Reading the interface between a minibinder and a bacterial acylphosphatase

The starting design is a helical minibinder of 84 residues that lays its first and third helices against the target, a bacterial acylphosphatase.

Target: MKDGNMKIRIRYRFTGYVQGVGFRFRAYHAARLLGLAGWVQNEPDGSVTVEVQGERREIDAMLEMIERGRYIGIDHVDSEKLPVDPDEYSFEIKD

Starting design: MTEEEIKVAKARRQTKLAIGLLDFSVKDLKKNLSKKELKKFEREIEESKKAFKKARDLEAFEELSNKVNDYIEDLFGLNSDLYN

Predicted structure:
């Protein structure tokens, strides 16, 4: 390993007061500030899915920044580690 | 590190992240802001960076972090039609 720091990829599913409260917009800007790649998407059942890849420290910082949203109320988080996508370099809001 | 030192370090990190987020987001959303709004956010970013350099204790970092987060909420609220 070249640098000793490894990219990881995690899929998060957030439930609670997470749609219509600026979640995706905050995630989008936080991820781009932190150099993370992936996407965020509202789900029909009212949850929000985030797939994000990068170093663990920056992923944790992104979550902290999302949690600071005044109107965001996270009740539960499911997580699943995924293979890294070596061709994904940007973070997008999916519709 | 003591518990107090840990709390101060965490608050400092949160404040730095909040200032970075506000600064980055204003630049990204610049075209959606009036000149008056943009000047307001740019002035607050500069004042927040100055206050960050001066802050030394838990209360100072927490107060600054909360103030910056209020500006982030204002910024995103002005642009709510973009993602609602």
């Amino acid at each position: 390993m070249k640098d000793g720091n490894m990219k990881i990829r995690i899929r998060y599913r957030f439930t609670g007061y997470v749609q219509g409260v600026g979640f995706r917009f905050r995630a989008y800007h936080a991820a781009r500030l932190l150099g993370l790649a992936g996407w965020v998407q509202n789900e029909p059942d009212g949850s929000v899915t985030v797939e994000v890849q990068g170093e663990r420290r920056e992923i944790d910082a992104m979550l902290e920044m999302i949690e600071r949203g005044r109107y965001i109320g996270i009740d539960h988080v499911d997580s699943e580690k995924l293979p890294v996508d070596p061709d994904e370099y940007s973070f997008e809001i999916k519709d | 590190m003591t518990e107090e030192e840990i709390k101060v370090a965490k608050a400092r990190r949160q404040t730095k992240l909040a200032i970075g987020l506000l600064d980055f987001s204003v630049k990204d959303l610049k075209k959606n802001l009036s000149k008056k709004e943009l000047k307001k956010f740019e002035r607050e970013i500069e004042e927040s960076k100055k206050a960050f350099k001066k802050a030394r204790d838990l209360e100072a970092f927490e107060e600054l972090s909360n103030k910056v987060n209020d500006y982030i909420e204002d910024l995103f609220g002005l642009n709510s039609d973009l993602y609602n």

Binder helix 1 lies along the target's F25, H29, L33 and M65, and makes salt bridges to target R32 and E64. Helix 3 meets the target's R26, R68 and R70 with polar side chains, then runs on past target F25. Every structure and outcome here comes from computation, and none has been tested at the bench. Each design is built on and compared with the working design, meaning the best so far.

Design 1. Q: Binder K40, in helix 2, has no lasting contact with the target. Does K40M make the binder stick better? A: No, predicted binding stays roughly where it was. Methionine finds no partner either, which probably explains why losing the charge matters so little. The working design keeps K40.

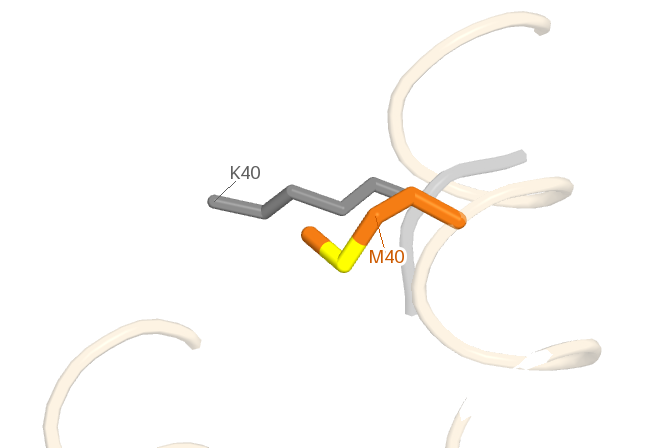
K40M, with no target residue near enough to draw; close-ups show the old side chain in gray, the new one in orange and target residues in blue. Here and below, any dashes link polar atoms that lie close in one sampled model; the text goes by what most predictions agree on, which may be fewer bonds.

Design 2. Q: Binder R13 forms a salt bridge with target E64, binder L21 rests against target H29 and M65, and binder Y83 touches target G22 and F25, with a backbone hydrogen bond to R24. Does R13K+L21W+Y83S push affinity up or down? A: Sharply down, in the prediction. The lysine loses the bridge, and the serine makes only backbone hydrogen bonds, to target G20 and V21. The tryptophan reaches more of the target, yet binder F24, S25 and D28 stop packing against target H29. Its bulk may pry helix 1 away, though any of the changes could be responsible. None is kept.

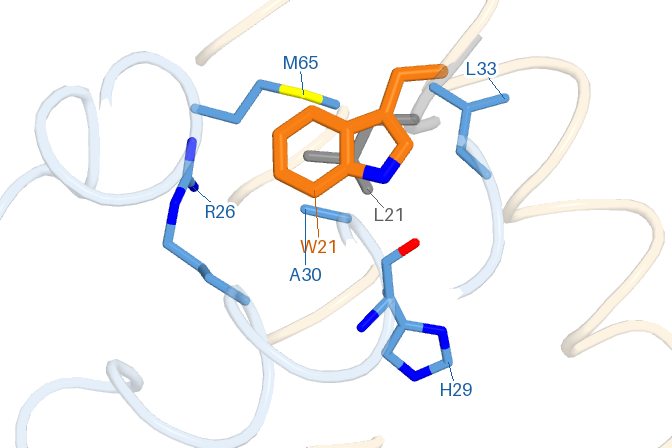
L21W among target R26, H29, A30, L33 and M65.

Design 3. Q: Binder S80, in helix 3, makes no steady contact with the target. Is S80A predicted to be an improvement? A: No, the two are roughly equal. Alanine suits a helix, but it too stays clear of the target. The working design is unchanged.

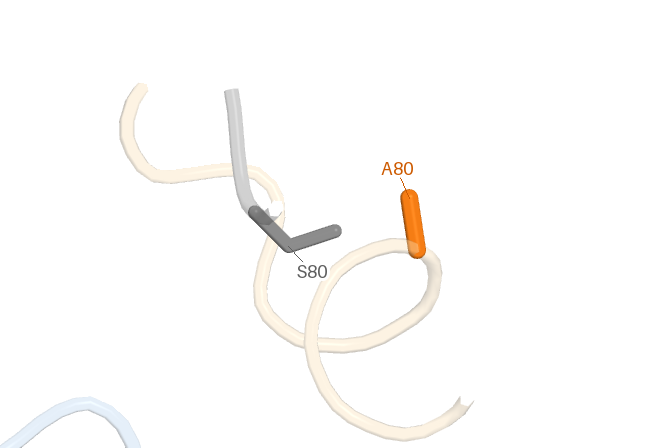
S80A, with the old binder overlaid on the new pose and no target residue near enough to draw.

Design 4. Q: Binder F24 lies against target H29, R32 and L33. Would you estimate that F24W improves, impairs or maintains binding? A: It likely impairs it, by the prediction. Tryptophan touches the same residues, but binder D28 loses its hydrogen bond to target H29. The larger ring seems to disturb a neighbor without gaining anything, and F24 stays.

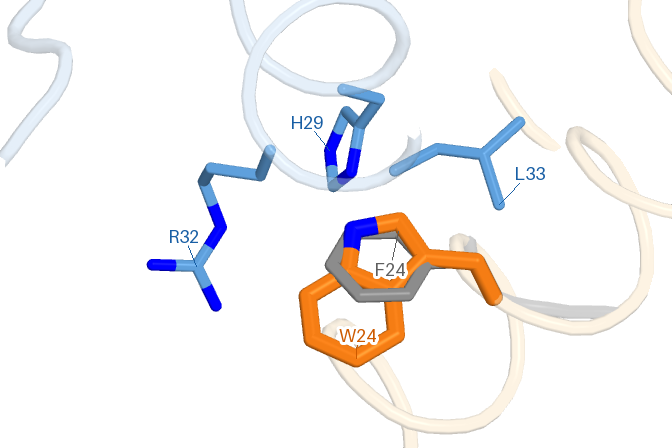
F24W beside target H29, R32 and L33.

Design 5. Q: Imagine a binder that differs only by L21S, replacing the leucine that sits on target H29 and M65. How would its affinity compare? A: Predicted affinity is much lower. Serine just grazes target L33 and M65, and binder F24, D28 and L29 each lose a contact with target H29. The leucine apparently fills a greasy hollow and seats the surrounding helix, which a small polar residue cannot do. L21 stays.

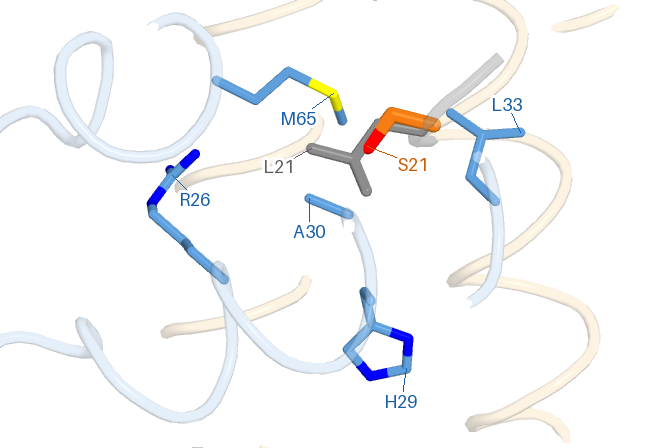
L21S with target R26, H29, A30, L33 and M65.

Design 6. Q: Binder F76, in helix 3, presses against target F25, R26 and H29. Does F76A make the association less stable? A: No, the modelled association becomes more stable. Alanine touches only target F25, and binder N69 loses a hydrogen bond to the backbone of target R68. However, binder L21 now reaches target A30, and binder L75 meets target F25. Removing the ring probably lets both helices settle closer. This becomes the working design.

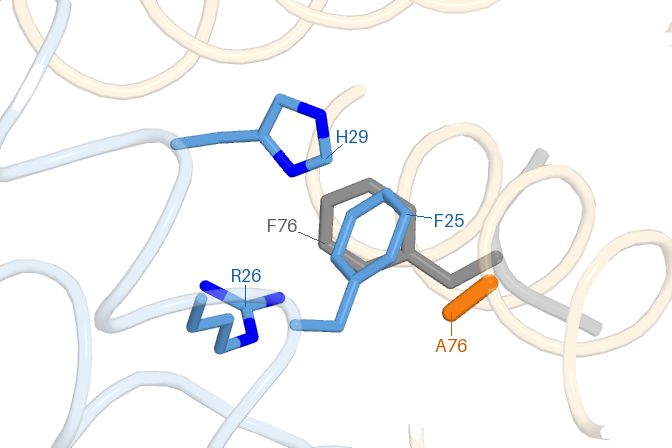
F76A next to target F25, R26 and H29.

Design 7. Q: Binder L75 now leans on target F25. Does L75P make the binder stick better? A: No, it makes predicted binding far worse. Proline loses that contact, binder L29 leaves target H29, and binder R13 trades target E64 for E58, coming near the like charge of R57. Proline lacks the amide hydrogen that a helix needs, so it may distort helix 3 as well as removing a hydrophobic contact. L75 stays.

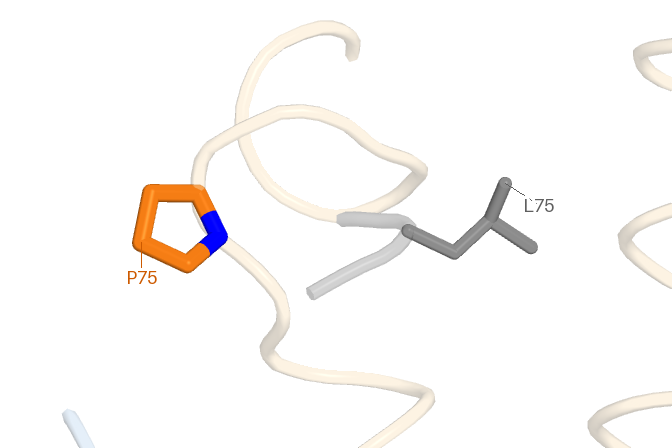
L75P, with the old binder overlaid on the new pose and no target residue near enough to draw.

Design 8. Q: Binder L17 touches target M65, and binder A76 touches target F25. Binder E73 pairs with target R26, hydrogen-bonds to the backbone of R70 and lies against R70 and Y71. Does L17I+E73N+A76Y push affinity up or down? A: Predicted affinity falls steeply. Isoleucine adds target L34, asparagine reduces the salt bridge to a hydrogen bond, and tyrosine reaches target F25 and R26, while binder L21 loses target A30. Renewed crowding at 76 and the lost charge are both plausible causes, but they cannot be separated here. All three are dropped.

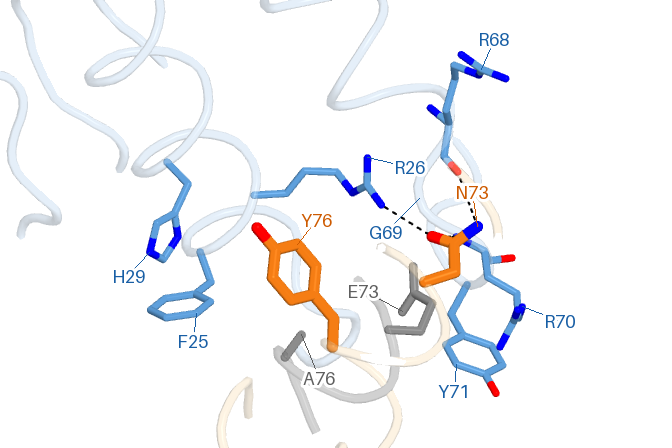
E73N and A76Y with target F25, R26, H29 and R68 through Y71.

Design 9. Q: Binder S25 sits against target F25 and H29, and the terminal N84 makes backbone hydrogen bonds to target R24 and N42. Is S25W+N84E predicted to be an improvement? A: No, it is a long step backward. The tryptophan gains a hydrogen bond to target H29 and the glutamate a salt bridge to target R24. Yet binder L21, L29 and L75 lose target A30, H29 and F25, respectively. The new bonds may come at the price of close packing, although neither change is isolated. Neither is kept.

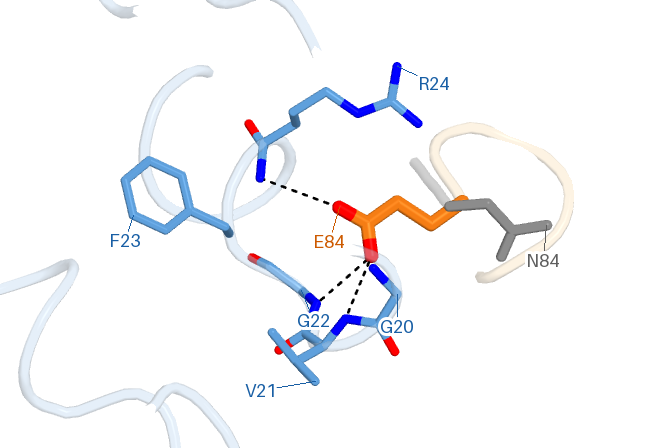
N84E beside target residues G20 through R24.

Design 10. Q: Binder L82 only brushes target I93. Does L82V improve, impair or maintain binding? A: It is predicted to maintain it. Valine brushes target R24 instead, and binder N84 picks up contacts with target G20 and G22 to no clear benefit. The position looks peripheral, and the working design keeps L82.

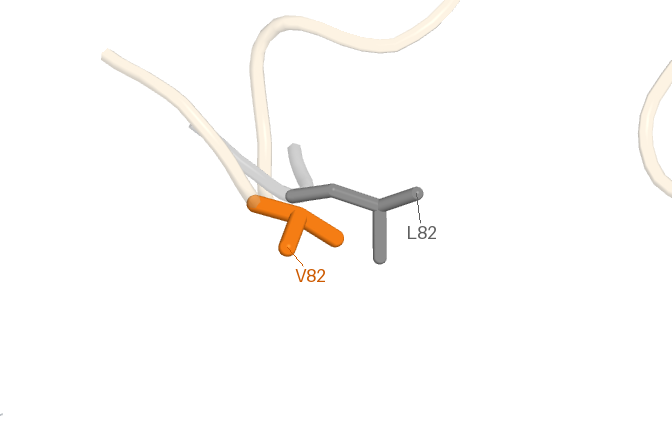
L82V, with no target residue near enough to draw.

Design 11. Q: Binder S25 touches target F25 and H29, and binder Y83 now rests on target R24 and F25. Imagine a version carrying S25A+Y83F: how would its affinity compare? A: Predicted affinity is higher. Alanine keeps the serine's partners, phenylalanine nestles among target F25, Y28, H29 and I93, and binder N84 gains target G20 and G22. Each change removes a hydroxyl, which plausibly suits this aromatic surface, though the credit cannot be divided. Both enter the working design.

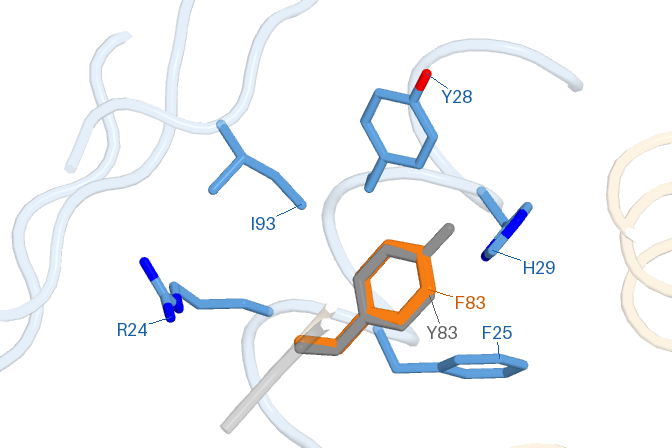
Y83F among target R24, F25, Y28, H29 and I93.

Design 12. Q: Binder L21 contacts target H29, A30 and M65, binder A25 contacts target F25 and H29, and binder D70 pairs with target R70. Does L21Q+A25T+D70T make the association less stable? A: Yes, far less stable in the model. Glutamine retains only target M65, T25 keeps its partners, and T70 loses the salt bridge. Binder L17 also leaves target M65, and binder F24 leaves target H29. Given design 5, a polar residue at 21 is a likely contributor. The working design stands.

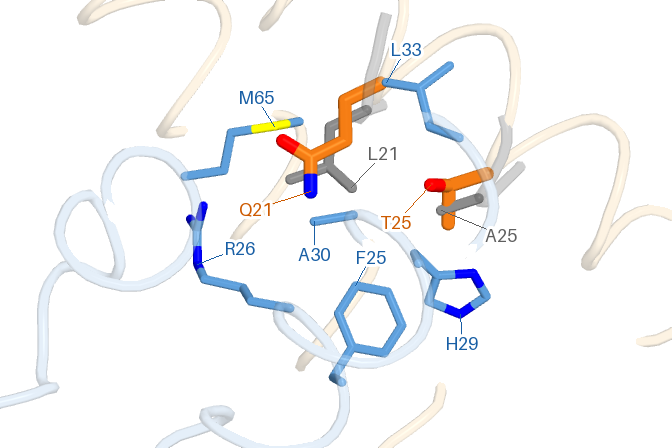
L21Q and A25T with target F25, R26, H29, A30, L33 and M65.

Design 13. Q: Binder F24 covers target H29, R32 and L33, while binder D28 hydrogen-bonds to target H29 and pairs with R32. Does F24M+D28E make the binder stick better? A: No, predicted binding hardly moves. Both residues let go of target H29, but methionine still covers R32 and L33, and glutamate keeps the bridge. New contacts between binder Q14 and target R68 may offset the losses. Neither change is carried forward.

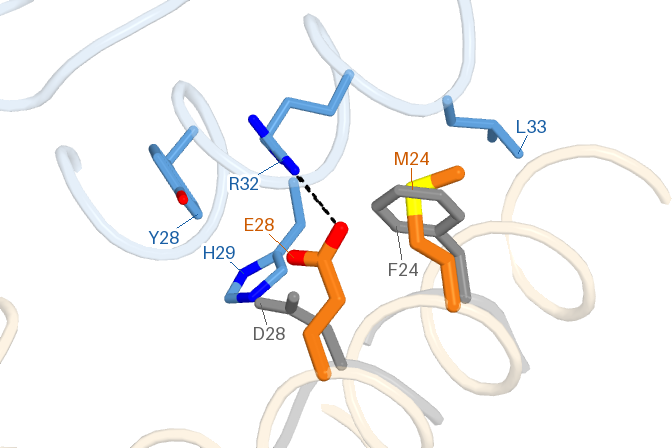
F24M and D28E beside target Y28, H29, R32 and L33.

Design 14. Q: Binder L17 rests on target M65, and binder L29 on target F25 and H29. Does L17A+L29P push affinity up or down? A: Down, according to the prediction. Alanine scarcely reaches target M65, proline has no steady partner, and binder D28 loses its bridge to target R32. New hydrogen bonds to target E64 and Y28 apparently cannot make up for the thinner packing and a possibly strained helix. Both leucines stay.

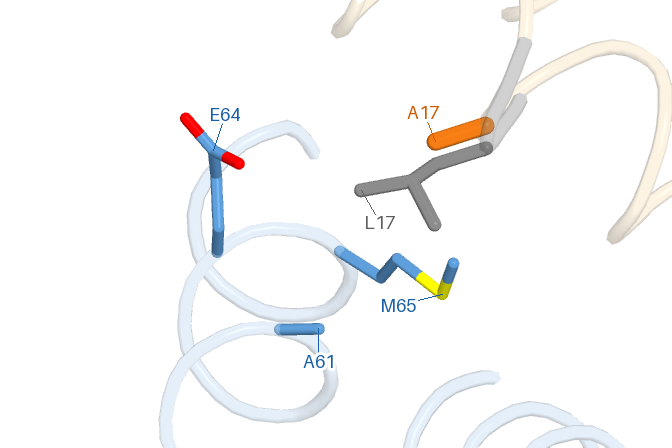
L17A near target A61, E64 and M65.

Design 15. Q: Binder G20 skims target L33, binder E37 has no steady partner, and binder E73 pairs with target R26 while touching R70 and Y71. Is G20A+E37Q+E73D predicted to be an improvement? A: Yes, it is. A20 still only skims the target, and Q37 stays clear. The shorter D73 gives up its packing but keeps the salt bridge and a hydrogen bond to the backbone of target R70, while binder N69 adds a backbone hydrogen bond to target R26. Alanine may steady helix 1, or aspartate may draw helix 3 closer, but the contacts do not settle it. All three join the working design.

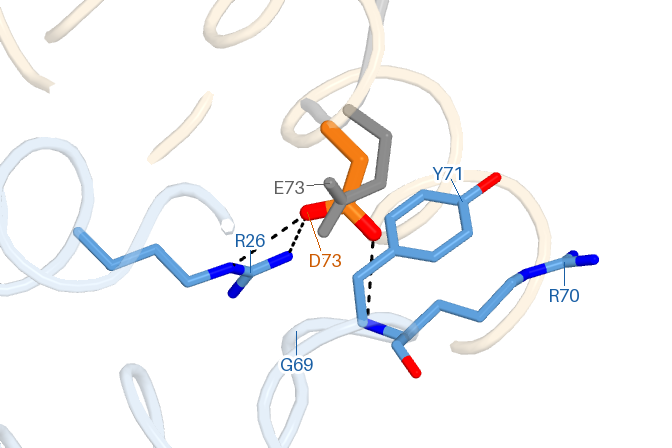
E73D with target R26, G69, R70 and Y71.

Design 16. Q: Binder L75 still lies against target F25. Does L75R improve, impair or maintain binding? A: The prediction is that it impairs it. Arginine finds no steady partner, and binder L29 and I72 lose target H29 and R26, despite new contacts around target Y71. As with proline, losing the hydrophobic contact with target F25 probably loosens the fit. L75 stays.

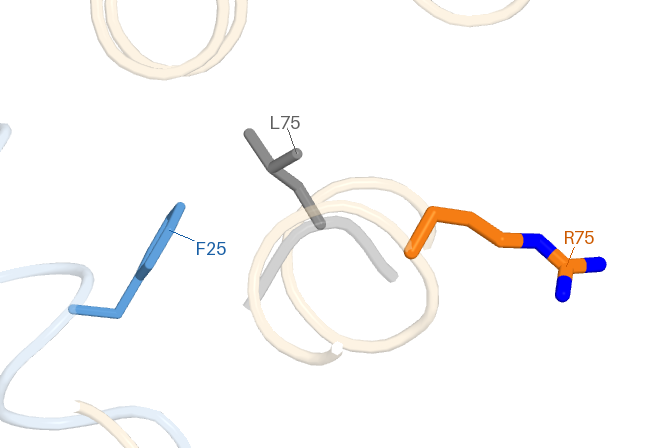
L75R near target F25.

Design 17. Q: Binder F24 lies on target H29, R32 and L33, binder K40 is away from the interface, and binder D70 pairs with target R70. How would a version with F24Y+K40M+D70S compare? A: Its predicted affinity is comparable. Tyrosine keeps the ring's contacts, and methionine again touches nothing. The salt bridges from binder positions 70 and 28 both disappear, which suggests that neither is essential. The working design stays as it is.

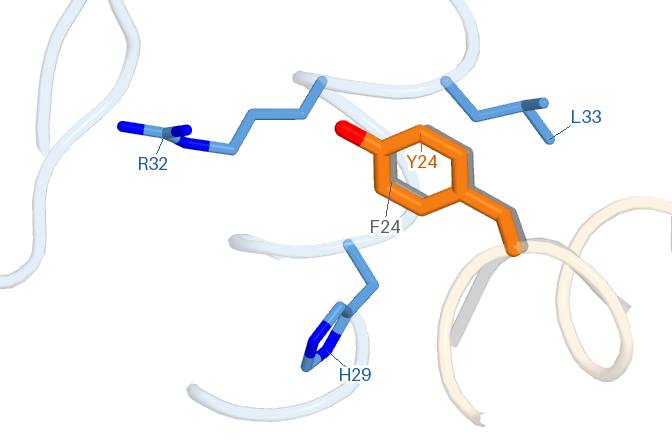
F24Y beside target H29, R32 and L33.

Design 18. Q: Binder F24 covers target H29, R32 and L33, binder S65 hydrogen-bonds to target R68, and binder A76 touches target F25. Does F24D+S65Y+A76Q make the association less stable? A: Yes, it is computed to be less stable. Aspartate only grazes target L33, tyrosine rests against R68 without the hydrogen bond, and glutamine reaches target G22 and F25. Binder A25 and L29 lose target F25 and H29, respectively. Lost hydrophobic cover at 24 and extra bulk at 76 could both contribute. None is kept.

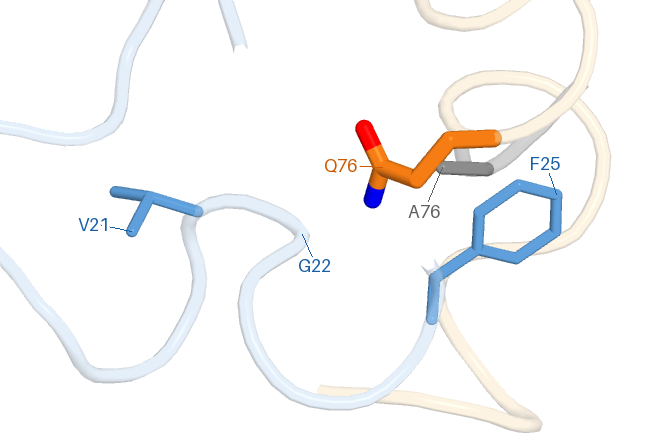
A76Q with target V21, G22 and F25.

The best overall is design 15, which carries G20A+S25A+E37Q+E73D+F76A+Y83F. It is predicted to bind far better than the start, with a confidently modelled interface.

Final design: MTEEEIKVAKARRQTKLAIALLDFAVKDLKKNLSKKQLKKFEREIEESKKAFKKARDLEAFEELSNKVNDYIDDLAGLNSDLFN

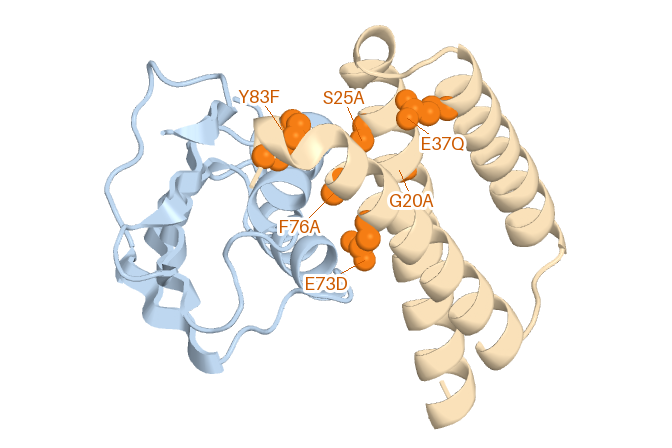
The final complex, with the target in pale blue, the binder in pale orange and side chains that differ from the start as orange spheres.

What does this target want from a binder? The predictions favor close hydrophobic packing around its F25, H29, L33 and M65. Binder L21 and L75 have the clearest support, with L17 and L29 alongside them. Binder position 24 suits phenylalanine and appears to tolerate tyrosine or methionine. Position 76 does best with alanine, and alanine at 25 with phenylalanine at 83 is favored as a pair.

Around that patch, the favored designs meet the target's arginines with acidic and polar groups. They keep an acid at binder 73 for target R26, and binder S65, N66 and N69 beside target R68. The salt bridges from binder D28 and D70 look more dispensable.

The predictions disfavor polar replacements for the central leucines, proline in the contacting helices, tryptophan at binder 24 and bulk at 76, and probably bulk at 21 and 25 too. The changes tried at binder 40, 80 and 82 make little difference. On this surface, a side chain that lets its neighbors sit close appears to be worth more than one that adds contacts of its own.